# A nanobody on the strands and loops of a Proteaceae PLAT domain protein

The nanobody covered a patch of neighbouring β-strands and adjoining loops on a PLAT domain-containing protein from Proteaceae, a surface of mixed nonpolar, polar and charged side chains. All structures and outcomes were computed, and none was checked by experiment.

Target: MGMSVKDHHLFFFFALVLSSAIVAQCDDCVYTVLVKTGSNIKGGTDSIISLNLSSADGDSLEISNLVSWGGLGGPGRDYFERGNVDLFRGKAKCLKTPVCAMKLTSDGSGRHHGWFCKYVDVASDRAHQHFTVEQWLAKDAPPFELQAIRNNCSHGLKNHRKLQQQQIPSDFTII

Starting nanobody: QVQLQESGGGLVQAGGSLRLSCAASGNISFLFVMGWYRQAPGKEREFVAAIWTSDVTAYADSVKGRFTISRDNAKNTVYLQMNSLKPEDTAVYYCASLNPDYWGQGTQVTVSS

Numbering runs sequentially along each chain, without an antibody scheme. Every swap was in the binder, and each mutant was built on and compared with the baseline, the best design up to that point.

## CDR3 and the surrounding loops

The first mutant combined F to T at position 32, V to Y at 56, L to E at 98 and N to Y at 99. Predicted binding was far weaker, and no reliable pose emerged. In the baseline, binder F32 lay against target R126, A127 and H128, V56 against target L34, and L98 against target R89, while N99 hydrogen-bonded to target T32 and the V30 backbone. All of these sites were disturbed together.

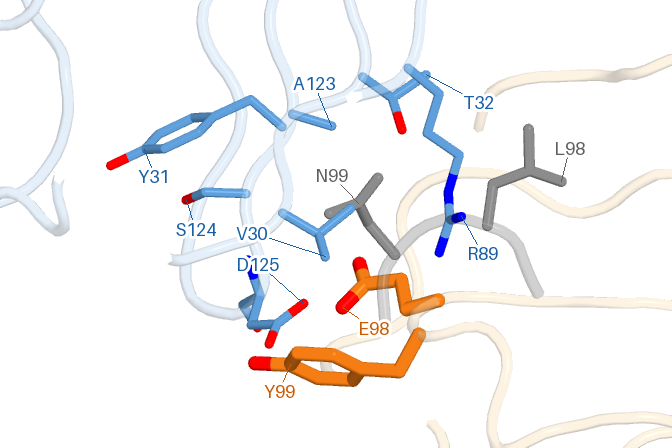
N99Y and L98E laid onto the baseline pose near target V30, T32 and R89, with old side chains gray, new ones orange and target residues blue. Throughout, dashed lines are the polar contacts of just the one model drawn; some don't hold up in repeat predictions, and the text doesn't count them.

Swapping Y to R at position 59 and L to F at 98 left predicted affinity about the same, and neither swap was kept. Binder residue 59 still only grazed target R77. F98 packed against target R89 without leucine's backbone hydrogen bond, but binder N99 gained a bond to that arginine, perhaps compensating.

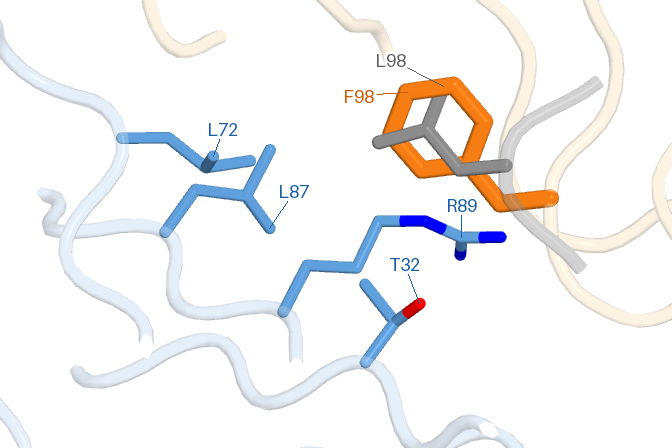
L98F with target T32, L72, L87 and R89.

With F to S at position 32 and L to S at 98, the mutant was a much poorer predicted binder. It had no dependable pose. Serine probably offered too little surface to replace the packing against target R126 to H128 and R89.

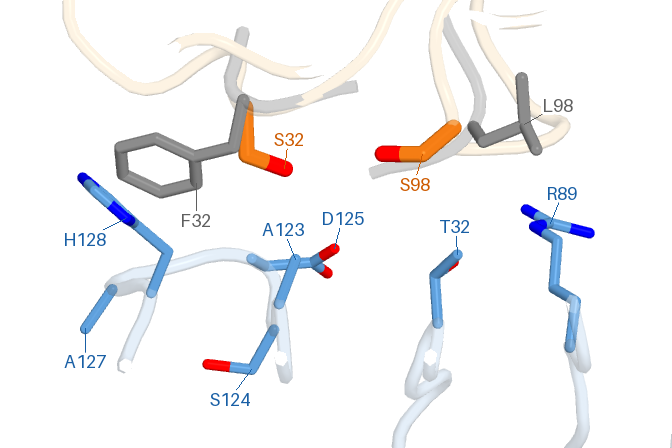
F32S and L98S laid onto the baseline pose near target R89, A127 and H128.

The pairing of V to R at position 56 and N to Y at 99 scored far below the baseline and could not be placed with confidence. Arginine brought charge beside nonpolar target L34, and tyrosine may have been too large for the site asparagine occupied against target A123 and S124.

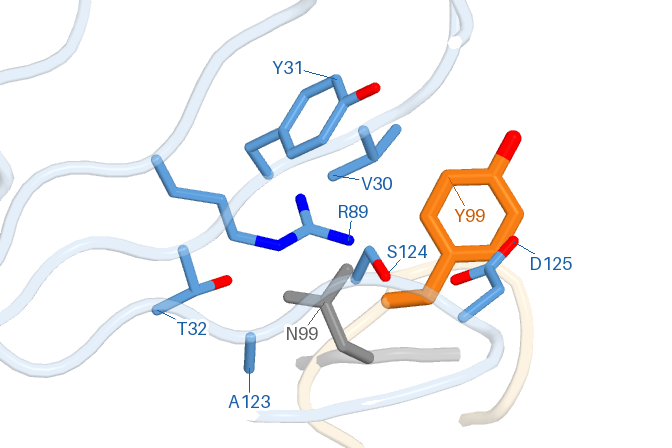
N99Y laid onto the baseline pose near target V30, T32, A123 and S124.

A mutant with L to I at position 98 and N to Y at 99 also underperformed badly in silico, again without a trustworthy pose. Because the isoleucine swap was chemically mild, suspicion fell on the loss of binder N99 and its hydrogen bonds.

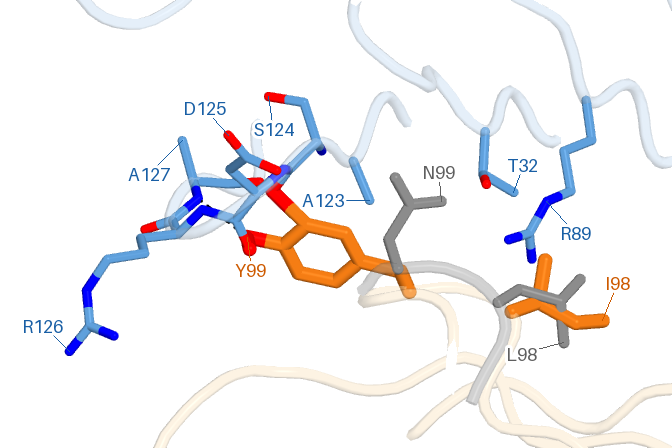
N99Y and L98I with target T32, R89, A123 and S124.

## CDR1, CDR3 and the target's arginines

F to N at position 30 with Y to F at 59 gave a better predicted binder, which became the baseline. Binder F30 had only brushed target D125, whereas N30 packed against target R126, and binder N27 and S29 gained backbone hydrogen bonds to that arginine. F59 formed a backbone hydrogen bond to target R77. A closer fit of CDR1 may have helped, although the swaps were not separated.

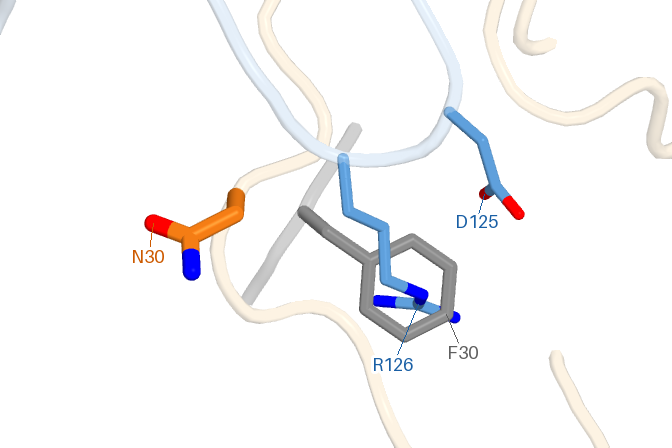
F30N beside target D125 and R126.

After N to F at position 30 and F to M at 32, predicted affinity was much lower. F30 still touched target R126, but the bonds from binder N27 and S29 disappeared. M32 retained only target H128, suggesting that a flexible chain covered this loop less well than a ring.

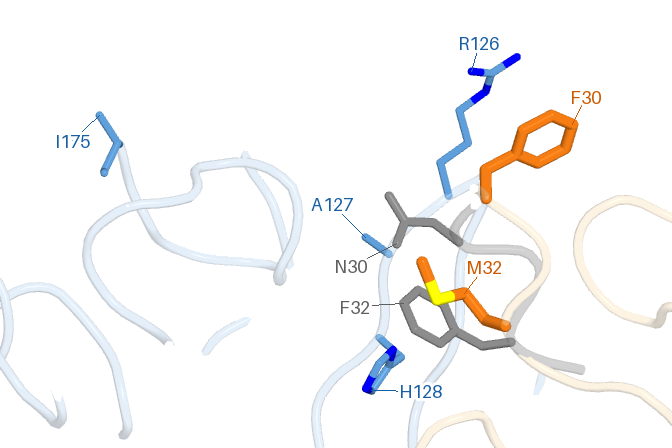
F32M and N30F with target R126, A127 and H128.

The next mutant carried N to F at position 30, L to N at 31, F to E at 59 and N to S at 99, and it scored far below the baseline. Binder residues 30 and 31 made no stable contact, and E59 lost the backbone bond to target R77. S99 still bonded to target T32 and the A123 backbone but not to V30, R89 or R126, so serine seemed only a partial substitute.

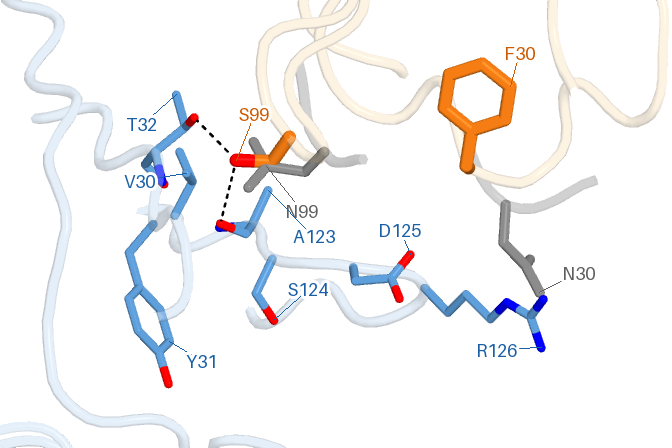
N99S and N30F with target V30, T32, A123 and R126.

Swapping L to F at position 31 and N to K at 99 made predicted binding far weaker, leaving no credible pose. Binder L31 had been marginal at the interface, so lysine was the likelier cause. It cannot both donate and accept side-chain hydrogen bonds, and it put positive charge near target R89.

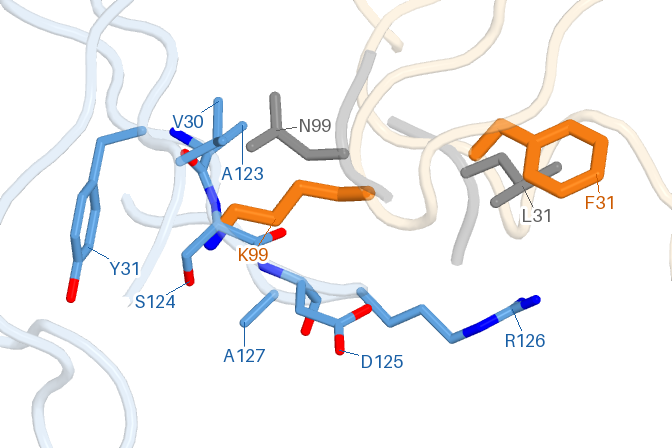
N99K and L31F laid onto the baseline pose near target V30, A123 and R126.

L to G at position 98 plus D to R at 101 produced a much poorer predicted binder with no reliable placement. Glycine removed the side chain that rested on target R89, and arginine replaced a salt bridge to the same residue with probable repulsion.

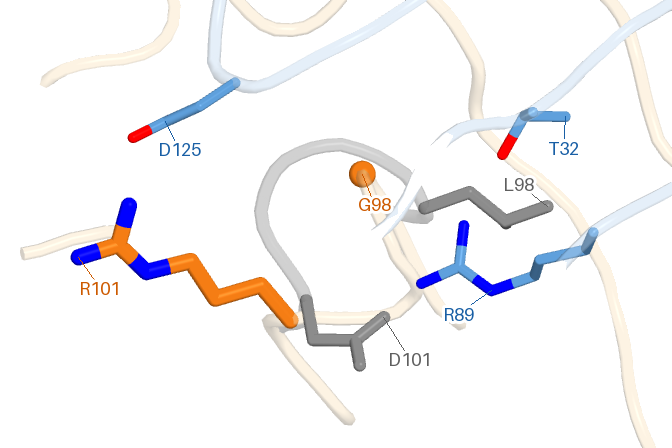
L98G and D101R laid onto the baseline pose near target T32, R89 and D125.

## CDR2 on the strands, CDR1 and CDR3 on the adjoining loop

With W to F at position 52 and T to I at 53, the mutant outperformed the baseline in silico and replaced it. The smaller ring kept target T32, L34, L87 and D121 while releasing V122 and A123. I53 packed on target H128, where threonine had made no lasting contact. The pose shifted, binder S54 bonded to target D121, and binder N27, S29 and N30 left target R126. Better seating of CDR2 may have outweighed those losses.

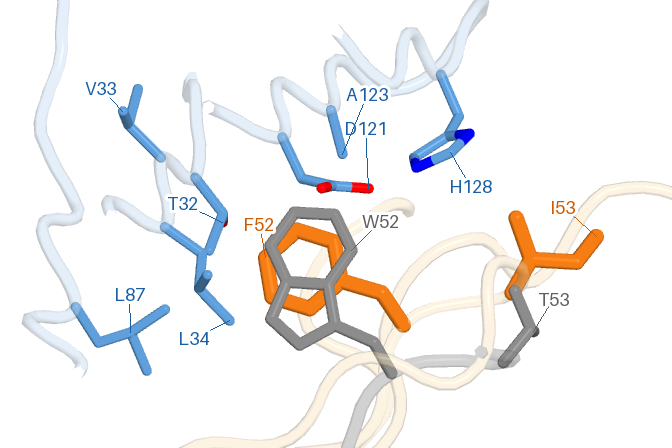
W52F and T53I with target T32, L34, L87, D121 and H128.

Combining F to L at positions 32 and 52, P to G at 100 and D to N at 101 gave lower predicted affinity. In a shifted pose, L32 lost target D125 and R126, and L52 lost target T32 and L87. G100 scarcely reached target D125, and N101 exchanged the salt bridge with target R89 for a hydrogen bond. Reduced packing was a plausible cause.

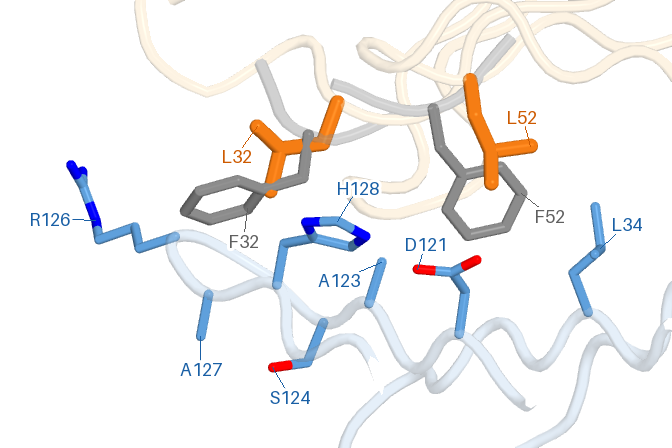
F32L and F52L with target L34, D121, A127 and H128.

F to Q at position 32 with N to P at 99 scored far below the baseline. Q32 lost target D125 and H128. P99 still filled the space by target V30, A123 and S124, but made none of asparagine's hydrogen bonds to V30, T32, R89 and D125.

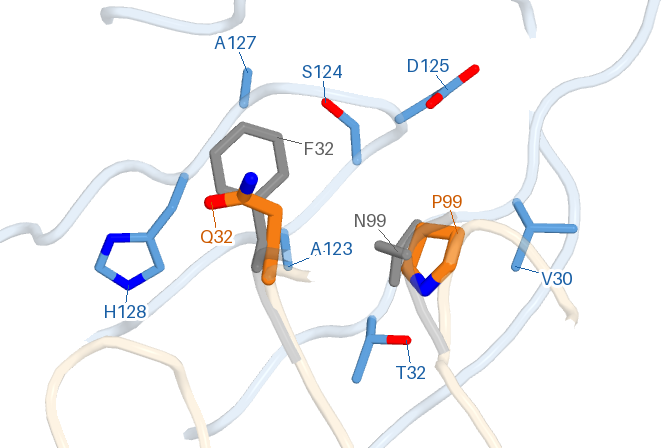
N99P and F32Q with target V30, T32, A123 and H128.

Predicted binding for F to I at position 32, S to G at 54, F to N at 59 and N to L at 99 was far weaker. The pose moved, I32 lost target D125, and G54 gave up the bonds to target D121 and H128, although N59 gained a backbone bond to target R77. L99, close to asparagine in size, packed without hydrogen bonding, suggesting that shape alone was insufficient there.

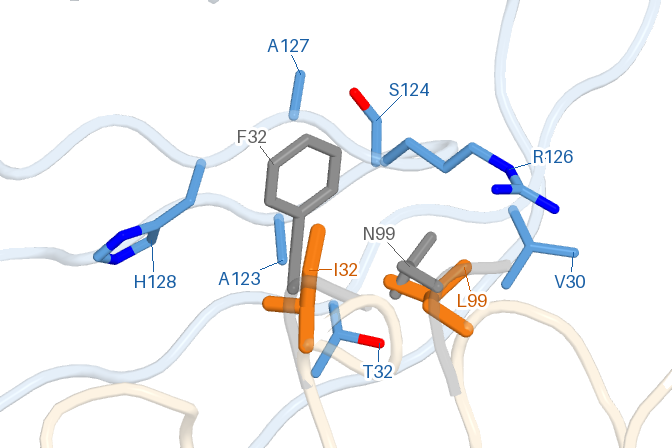
N99L and F32I with target V30, T32, A123 and H128.

A mutant bearing F to L at position 32, S to I at 54, L to I at 98 and P to D at 100 underperformed by a wide margin in silico. I98 preserved the contacts with target R89, but I54 could not bond to target D121, and L32 lost target D125 and H128. D100 lost proline's contact with target D125, possibly through charge repulsion.

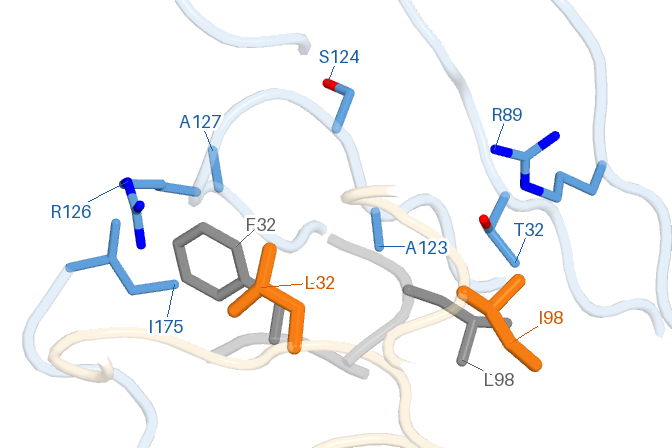
F32L and L98I with target R89, A123, R126 and A127.

Swapping F to H at position 32 and L to Q at 98 yielded a poorer predicted binder. H32 bonded to the backbone of target S124 and A127, and Q98 to target D125. However, binder N99 lost its bonds to target V30, T32 and R89, which the new ones apparently did not repay.

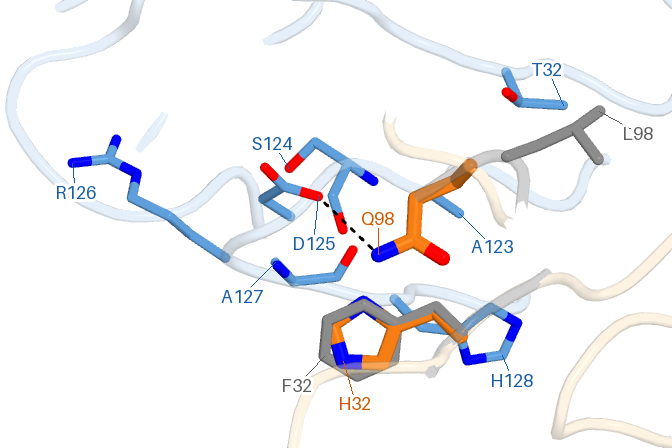
F32H and L98Q with target S124, D125, A127 and H128.

For F to Y at position 32, S to N at 54, V to N at 56 and D to N at 101, predicted affinity was higher, and all four swaps were kept. Y32 preserved the ring's packing on target D125 to H128 and added a hydrogen bond to the R126 backbone. N54 and N56 both bonded to target D121, with N56 still against L34 and Y119. N101 gave up the salt bridge to target R89. The polar additions may have outweighed that loss, but none was tested alone.

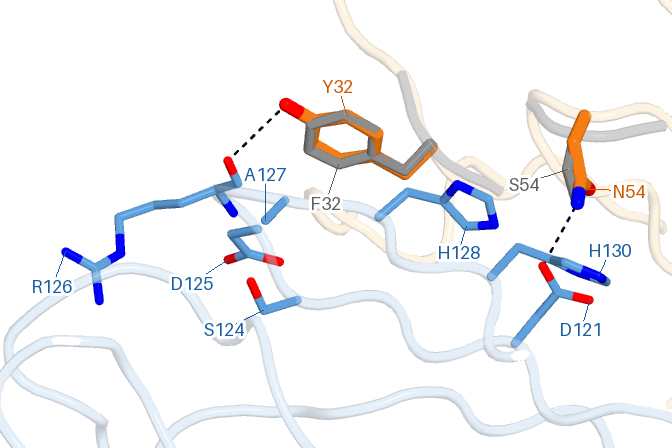
F32Y and S54N with target D121, R126, A127 and H128.

## The complete interface

That mutant was the best overall, a far better predicted binder than the starting nanobody, with a confidently modelled interface. It carried N30, Y32, F52, I53, N54, N56, F59 and N101 in place of the original residues.

Final nanobody: QVQLQESGGGLVQAGGSLRLSCAASGNISNLYVMGWYRQAPGKEREFVAAIFINDNTAFADSVKGRFTISRDNAKNTVYLQMNSLKPEDTAVYYCASLNPNYWGQGTQVTVSS

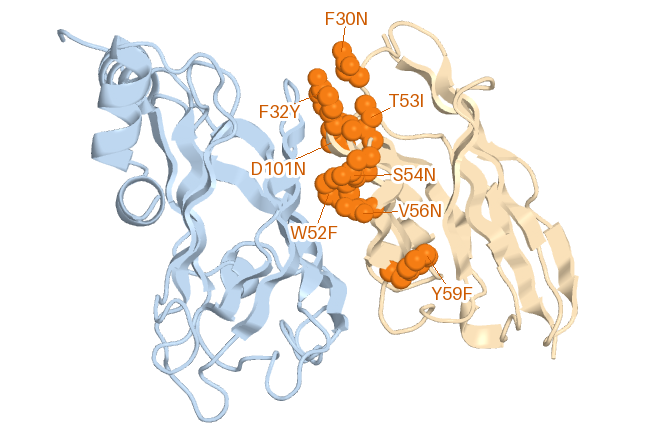
The final complex, with the target pale blue, the binder pale orange and side chains differing from the start as orange spheres.

The predictions favored asparagine at binder position 99, hydrogen-bonding to target V30, T32, R89 and D125, and phenylalanine or tyrosine at 32, spread across target D125 to H128. Every mutant departing from these choices scored lower, though always alongside other swaps. On the strands, they favored nonpolar binder F47, F52 and A58 around target L87, I53 against target H128, and small hydrogen-bond donors at 54 and 56 facing target D121. Leucine at 98 suited target R89, with phenylalanine apparently tolerated, and proline at 100 suited target D125. Binder D61 retained its salt bridge to target R77, whereas the one from position 101 proved dispensable in the final design. The predictions argued against replacing N99, losing the aromatic packing at 32, stripping position 98 of its bulk, or bringing positive charge close to target R89.